# Side-chain replacements in a minibinder against a Vogesella DUF1826 protein

Target, a DUF1826 domain-containing protein from Vogesella: MSDVVVCDDLAGLPAILQPQVQLLYWQRGLSPAIGSYLAGLAAAGQLGLGMRGQLPPGGQPHLASWPPAAGRDAAAGDLALLADLFGTLLGCPQVGWRIEVLQQAMCPRFHVDRTGMRLVCTWQGAGTEWLAEADADRHYLGTASGGLPDADSGLMRGGRVGRSAAGDVLLLKGSLWQGNAGRGAIHRSPAVACGLPRVMLALDALWGEVN

Starting minibinder, 63 residues: MSILEKIEKIEENYEEWKKQVKENSKNIYSDEELEKIFKRFLKIILKYGDLSEEEKEIIRKAL

In silico complex, binder last:
Amino acid sequence: MSDVVVCDDLAGLPAILQPQVQLLYWQRGLSPAIGSYLAGLAAAGQLGLGMRGQLPPGGQPHLASWPPAAGRDAAAGDLALLADLFGTLLGCPQVGWRIEVLQQAMCPRFHVDRTGMRLVCTWQGAGTEWLAEADADRHYLGTASGGLPDADSGLMRGGRVGRSAAGDVLLLKGSLWQGNAGRGAIHRSPAVACGLPRVMLALDALWGEVN
Amino acid sequence: MSILEKIEKIEENYEEWKKQVKENSKNIYSDEELEKIFKRFLKIILKYGDLSEEEKEIIRKAL
Repeated sequence: MSDVVVCDDLAGLPAILQPQVQLLYWQRGLSPAIGSYLAGLAAAGQLGLGMRGQLPPGGQPHLASWPPAAGRDAAAGDLALLADLFGTLLGCPQVGWRIEVLQQAMCPRFHVDRTGMRLVCTWQGAGTEWLAEADADRHYLGTASGGLPDADSGLMRGGRVGRSAAGDVLLLKGSLWQGNAGRGAIHRSPAVACGLPRVMLALDALWGEVN
Repeated sequence: MSILEKIEKIEENYEEWKKQVKENSKNIYSDEELEKIFKRFLKIILKYGDLSEEEKEIIRKAL
């Protein structure tokens, strides 16, 4: 499946650079220490609405801004690793990062981002869902859906939906990626289980003062 | 695809990577700076990748 690449090690990440590849799914699993950190914050009533910041590839987040609990260094280290990989892969001078704590799906309908590329990783809860090109008819994205649910609009062929697991990483090309007009990874946010918020990390390229 | 196969595609990926970075950055990097950035990615793979000694040696030769 040339538009979707699955790999089990970070050495596979460069495959996203191939023009036909729209989505790369890196199966790595979740570090138990990150799970412990989130559980500890939840137990202490300190699992908030999320955090955001930016850092250069190779940089470290400011740990003092992170609520203290066992596993904090592992969570911050994972963010730093992913930002380093993503920013180095894109060649951007800064990476914007967001940790979102979600009680409901943020973007529940299949769509394509109007960006170059985004990295997403779910630390808690269900992961981002996607459609391979063979499993979709792009005509039905957006307003052409007629307001119908994804399953009923004509968008989904054959009912196959890619699903990422907690800890796994997705690289998602958008429509503004070089040479990618009319393309991009078709994806959506999963439903959020009652009583357990989804915690996700999203990375975007920042091109500095640009201009 | 095996890790070795992925590593062997590094040269093919480098030219596409360079093209994408030049476009996204609006050509702010020299070719020397681009090579340095790409080698930094290879160093990350070497440090954090689950690699055999043979796979590590392939990456070291590219550095």

The site centres on a nonpolar helical surface formed by target L10, A11, P14, L17, L81, L85 and L89, with acidic D84 and polar T88 alongside. Target loops contribute D9, Q18, G91, P93, W177, Q178 and W207. The binder meets this surface with its first two helices and their adjoining loops.

All structures and binding effects described here are predicted by computation, and none has been measured. Each variant is made from, and compared with, the best design so far, called the baseline.

## R40Y

Predicted binding is weaker with R40Y. In binder helix 2, R40 forms a salt bridge with target D84 and a hydrogen bond with target T88. Tyrosine lacks the positive charge, which may explain the loss, although the variant cannot be placed reliably on the target. Arginine stays.

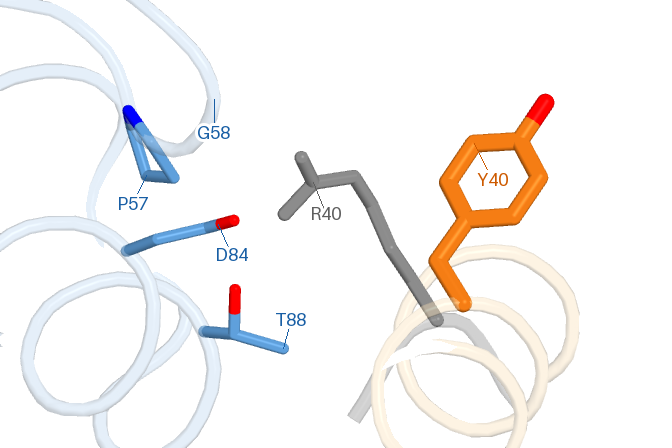
R40Y, laid onto the earlier pose near target D84 and T88, with the old side chain gray, the new one orange and target residues blue. Dashes in these pictures mark polar contacts in a single prediction; the text follows the consensus of the predictions, so the two can differ.

## Y48F

Y48F ranks about level with the baseline and is not adopted. Either ring at this helix 2 position rests against target L81, so the tyrosine hydroxyl appears to add little.

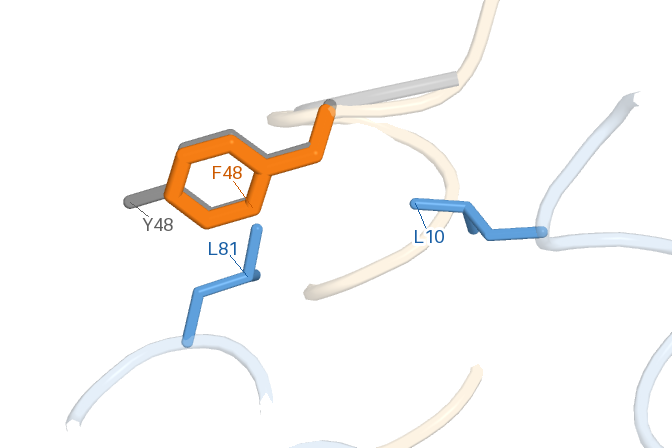
Y48F beside target L10 and L81.

## E16Q

E16Q leaves predicted binding essentially unchanged. In binder helix 1, E16 lies against target L17 and P19, whereas glutamine touches only P19. Neither the negative charge nor the L17 contact seems important here, and the baseline stands.

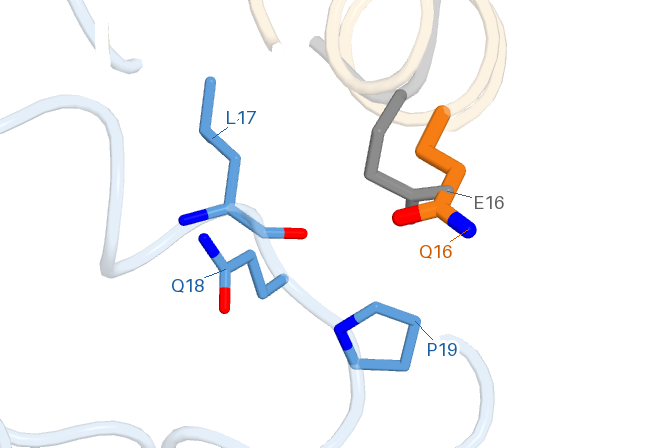
E16Q near target L17, Q18 and P19.

## E16W

By the score, E16W is about equal to the baseline. Despite its large ring, tryptophan also meets only target P19, suggesting that this position has room for bulk but gains nothing from it. Glutamate remains.

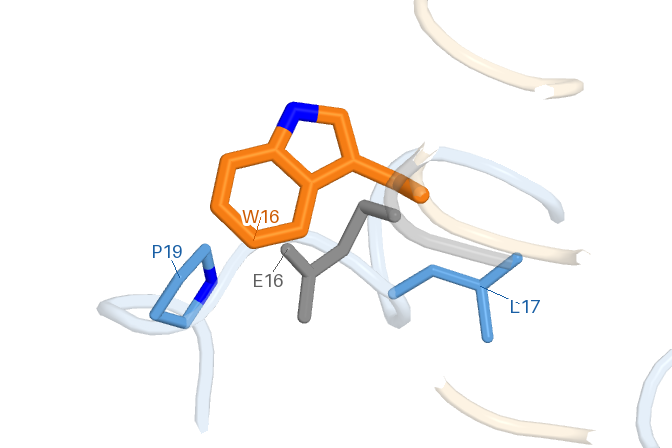
E16W beside target L17 and P19.

## F41Y

F41Y makes no appreciable difference to predicted binding. In binder helix 2, F41 sits among target P14, L85, T88 and L89. Tyrosine adds a hydrogen bond to the backbone of target L10 but loses contact with L89. The gain and loss may cancel, and phenylalanine is retained.

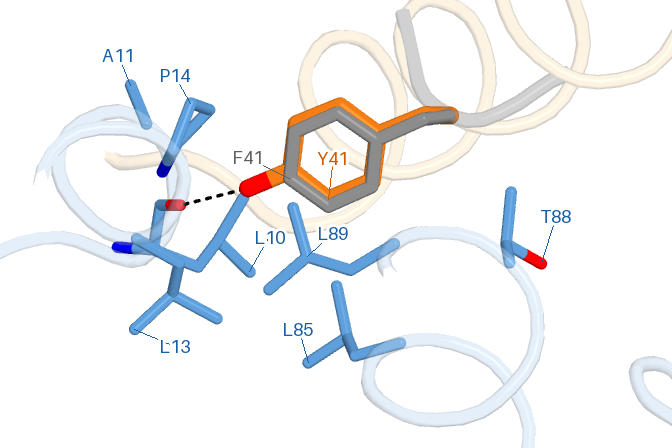
F41Y among target L10, P14, L85, T88 and L89.

## I3T

I3T is predicted to improve binding. Near the start of binder helix 1, I3 touches target D9, while threonine has no lasting target contact. Farther along the helix, binder N24 gains a hydrogen bond to target Q178. Withdrawing a nonpolar group from beside a charged residue may help, but the contacts do not settle the cause. This variant becomes the baseline.

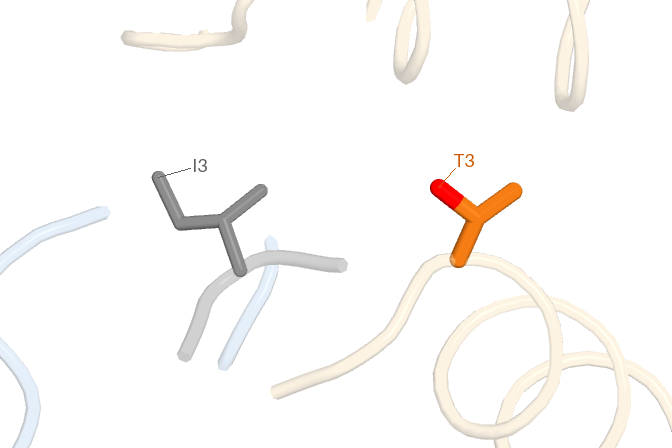
I3T, with the old binder laid onto the new pose and no target residue close enough to draw.

## Q20W

The Q20W variant ranks lower. In binder helix 1, Q20 lies against target W177 and Q178, but tryptophan finds no stable partner. The N24 hydrogen bond to target Q178 also disappears, as do the contacts of binder E16 with target L17 and binder F41 with target L89. Such scattered losses suggest that the bulky ring disturbs how the binder sits. Glutamine stays.

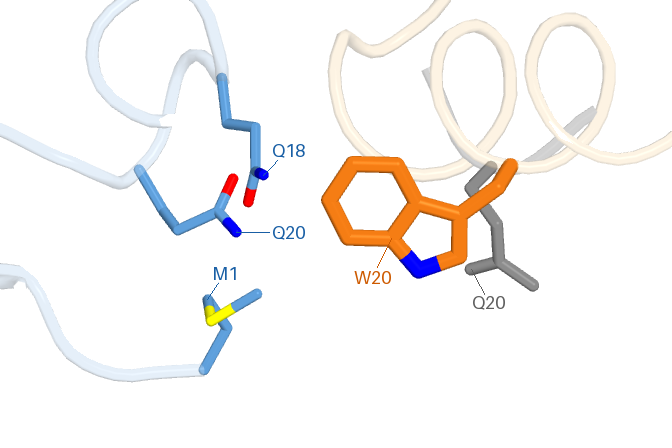
Q20W, with the old binder laid onto the new pose, near the target's M1, Q18 and Q20.

## N27I

With N27I, predicted binding is stronger. N27, in the loop after binder helix 1, makes no persistent target contact, whereas isoleucine settles against target P93 and W207. Its branched hydrocarbon suits those nonpolar rings and probably accounts for the gain.

Nearby contacts rearrange. Binder N24 leaves target W207 for W177 and now hydrogen-bonds to the Q178 backbone, binder Q20 reaches target L17, and binder V21 loses target G91. N27I is carried forward.

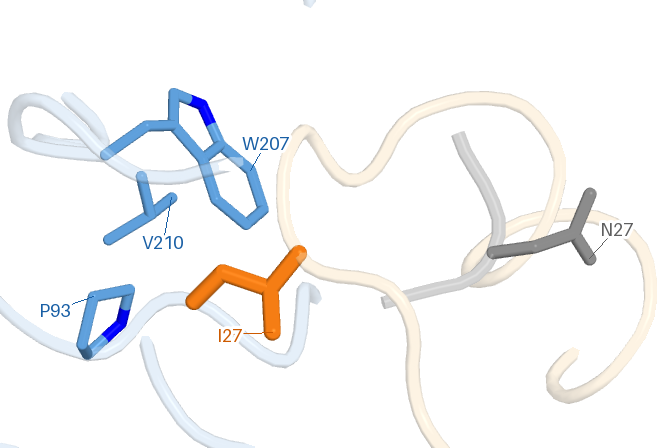
N27I, with the old binder laid onto the new pose, near target P93, W207 and V210.

## R40Q

R40Q is predicted to impair binding and is set aside. Glutamine still touches target T88 but makes neither arginine's hydrogen bond to it nor the salt bridge with target D84. Together with R40Y, this suggests that a neutral polar group is a poor substitute for a positive charge here.

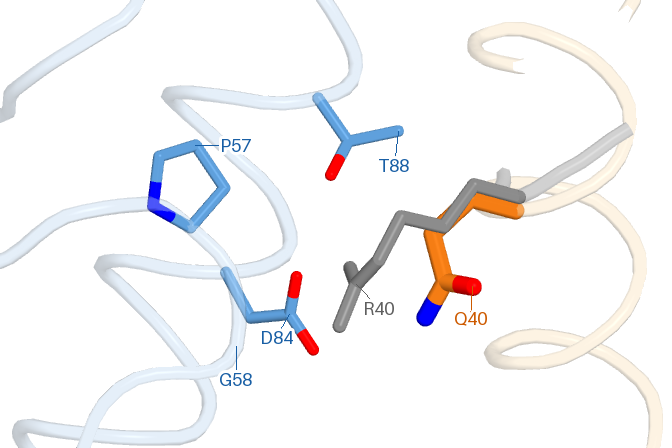
R40Q near target D84 and T88.

## E23H + N24S + D50N

E23H + N24S + D50N is inferior by the score. Binder H23 preserves the contact with target Q178, and N50 keeps the backbone hydrogen bond to target D9. At the end of binder helix 1, the shorter S24 touches target W207 but gives up asparagine's contacts with W177 and Q178.

Binder Q20 takes over hydrogen bonding to the target Q178 backbone while losing L17, and binder K26 and I27 both leave target W207. N24S is a plausible cause, but it is not tested alone. None of the replacements is kept.

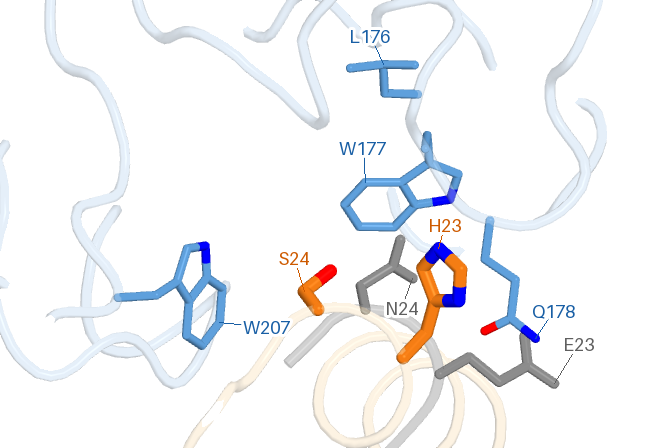
N24S and E23H near target W177, Q178 and W207.

## E16D + R40K + I44T

Together, E16D + R40K + I44T are predicted to diminish binding. The shorter D16 loses glutamate's glancing contacts with target L17, Q18 and P19. Binder K40 retains the salt bridge with target D84, touches T88 and hydrogen-bonds to the P57 backbone.

In binder helix 2, I44 lies against target D84 and L85, while threonine keeps L85 and hydrogen-bonds to D84. New hydrogen bonds need not repay lost nonpolar surface, because polar groups must shed water to form them. The responsible replacement cannot be singled out here, and the baseline stands.

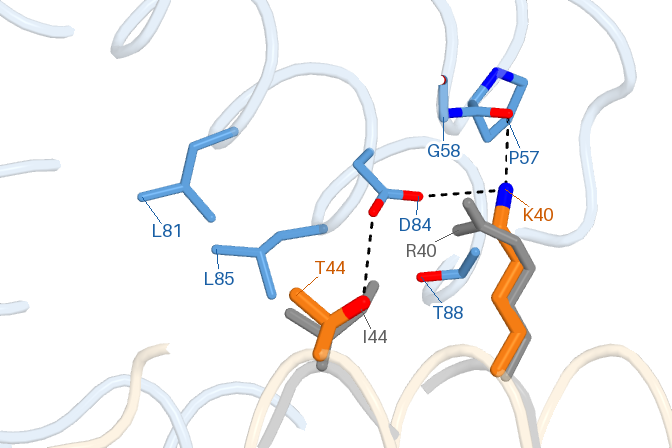
R40K and I44T near target P57, D84, L85 and T88.

## K26Q + R40V + Y48M

Predicted binding is far weaker for K26Q + R40V + Y48M. In the baseline, K26 meets target W207, R40 engages target D84 and T88, and Y48 covers target L81. The variant has no dependable binding geometry, so its contacts are unknown. Valine cannot form a salt bridge, but the other replacements may share the blame. All are discarded.

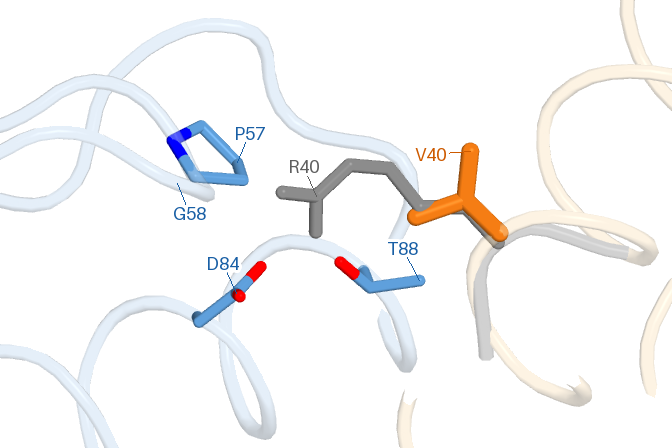
R40V, laid onto the earlier pose near target D84 and T88.

## K6M + R40K

K6M + R40K ranks higher than the baseline. In binder helix 1, K6 has no consistent partner, whereas methionine lays its flexible, nonpolar chain against target C7 and G12. Binder K40 preserves the salt bridge with target D84 and the hydrogen bond to T88, and also rests against T88. The added methionine contacts offer a reasonable explanation, though neither replacement is isolated. Both enter the baseline.

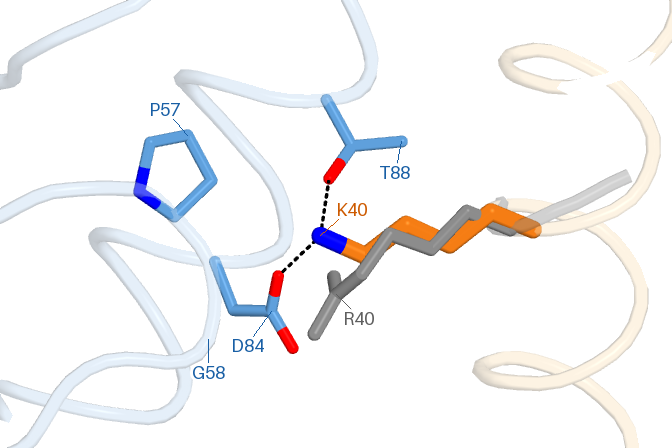
R40K near target P57, D84 and T88.

## I10T + E12K + I45L

By the score, I10T + E12K + I45L is far inferior, and it is dropped. Binder positions 10 and 12, in helix 1, have no sustained target contact before or after. In helix 2, L45 meets target L10 and A11 just as I45 does.

The losses appear nearby: binder K40 loses its hydrogen bond to target T88, F41 leaves target L85, and I44 leaves target D84. Helix 2 may be seated differently, but this variant alone cannot show why.

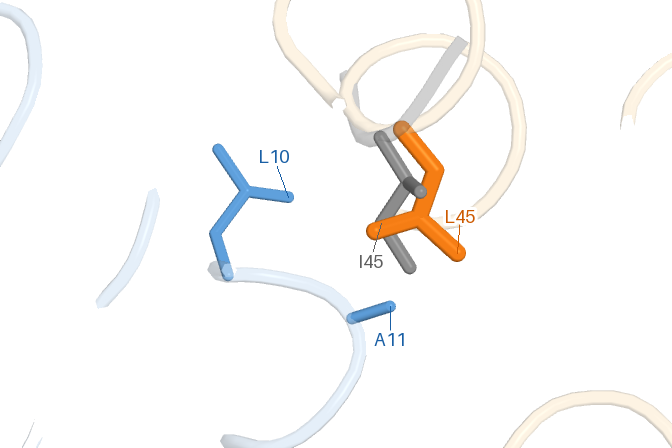
I45L beside target L10 and A11.

## S2T + E8L + W17Y

S2T + E8L + W17Y is predicted to boost binding. Binder positions 2 and 8 hold no regular target contact in either form. In helix 1, W17 touches target L17 and L89 and hydrogen-bonds to the L89 backbone. The smaller tyrosine instead lies against target P14, L17 and Q18 and hydrogen-bonds to Q18.

Binder I10 now reaches target P14, and V21 reaches target L17. In exchange, binder I37 leaves target T88, K40 loses its hydrogen bond to that residue, and I44 leaves target D84. Tyrosine may let helix 1 fit more closely, although the other replacements could contribute. All three are carried forward.

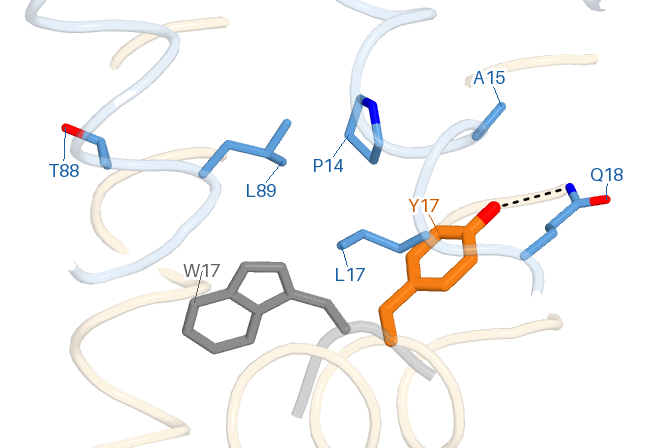
W17Y among target P14, L17, Q18 and L89.

## I44T

On its own, I44T ranks lower. In this baseline I44 rests on target T88, while threonine only grazes target L10, L81, D84 and L85. Binder Y17 loses target P14 and its hydrogen bond to Q18, and binder I10 also leaves P14. New contacts, including a hydrogen bond from binder T3 to target D8, apparently do not compensate. The larger, nonpolar isoleucine seems to fill this space better and is retained.

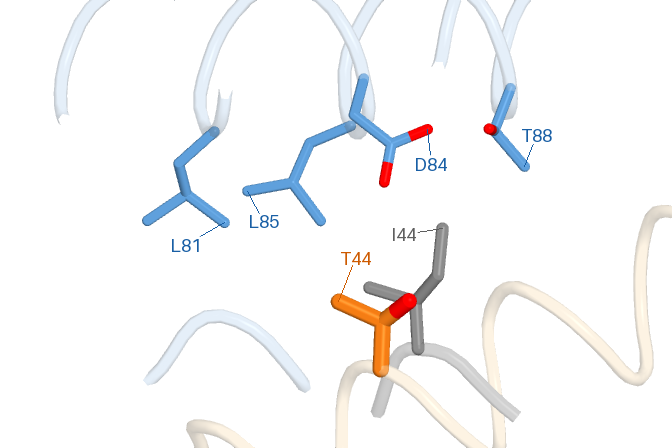
I44T near target L81, D84, L85 and T88.

## I45L

I45L alone makes predicted binding far weaker. Leucine still touches target L10 and A11, so the local contacts do not explain the drop. Elsewhere, binder Y17 loses target P14 and Q18, hydrogen bond included, while binder Q20 and I37 gain target W177 and T88, respectively.

Leucine differs from isoleucine only in where it branches, so a change of shape may be transmitted across the interface. I45L could therefore account for much of the loss with I10T + E12K + I45L. Isoleucine stays.

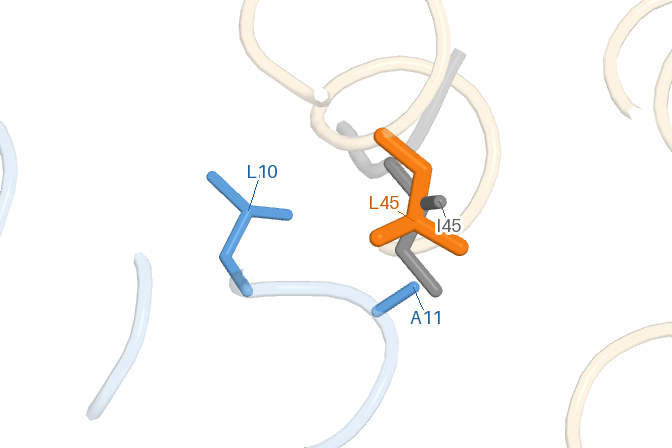
I45L with target L10 and A11.

## I44T + R60Y

I44T + R60Y is predicted to impair binding. Threonine again exchanges contact with target T88 for marginal ones, here with L10, D84 and L85. Position 60, in binder helix 3, engages the target with neither side chain. Binder I10 again loses target P14, and binder M6 trades target C7 for P14. The outcome resembles that of I44T alone, which is the likely cause, and the baseline stands.

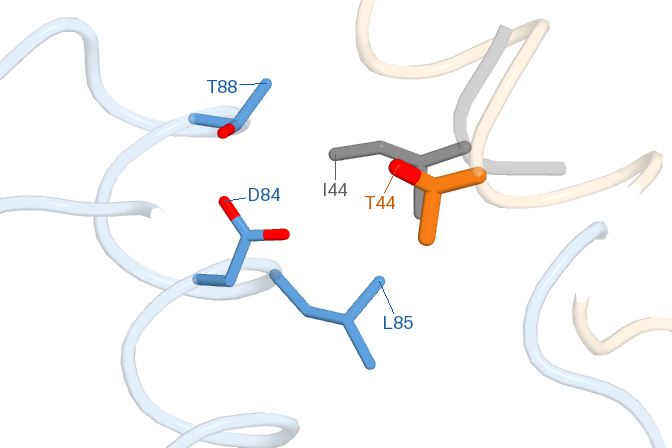
I44T near target D84, L85 and T88.

## S2T + I3T + K6M + E8L + W17Y + N27I + R40K

The best design carries these seven replacements. It ranks far higher than the starting binder, and its interface is predicted with confidence.

Final sequence: MTTLEMILKIEENYEEYKKQVKENSKIIYSDEELEKIFKKFLKIILKYGDLSEEEKEIIRKAL

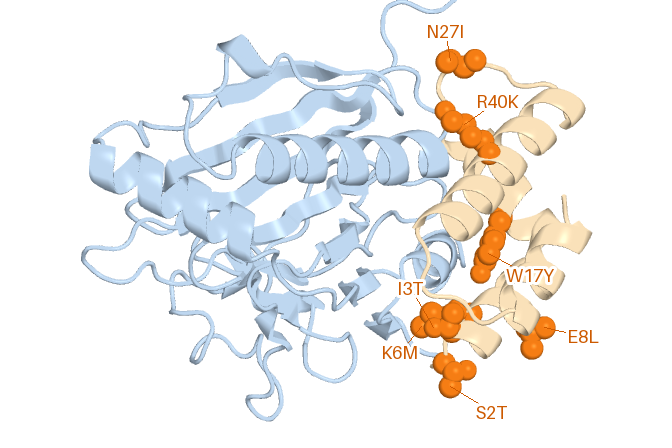
The whole final complex, with the target pale blue, the binder pale orange and side chains that differ from the start shown as orange spheres.

## What this target wants from a binder

The predictions favor well-fitted nonpolar side chains on binder helix 2. Position 41 places an aromatic ring among target L13, P14, L85, T88 and L89, and position 48 places another against target L81. Phenylalanine or tyrosine serves at either. Isoleucine is preferred at 44 and especially at 45, against target L10 and A11. Position 40 favors arginine or lysine near target D84 and T88, although the final model retains only the T88 contact.

Along binder helix 1, the favored design has threonine at 3, methionine at 6 against target C7 and G12, and tyrosine at 17 against target P14, L17 and Q18. The latter two are supported only in combination with other replacements. The amides of binder Q20 and N24 hydrogen-bond to target W177 and the Q178 backbone, and a nonpolar residue at loop position 27 covers target P93 and W207. Binder position 16 tolerates quite different side chains.

The predictions argue against a neutral residue at binder position 40, a bulky ring at 20, threonine at 44 and, despite its close resemblance to isoleucine, leucine at 45.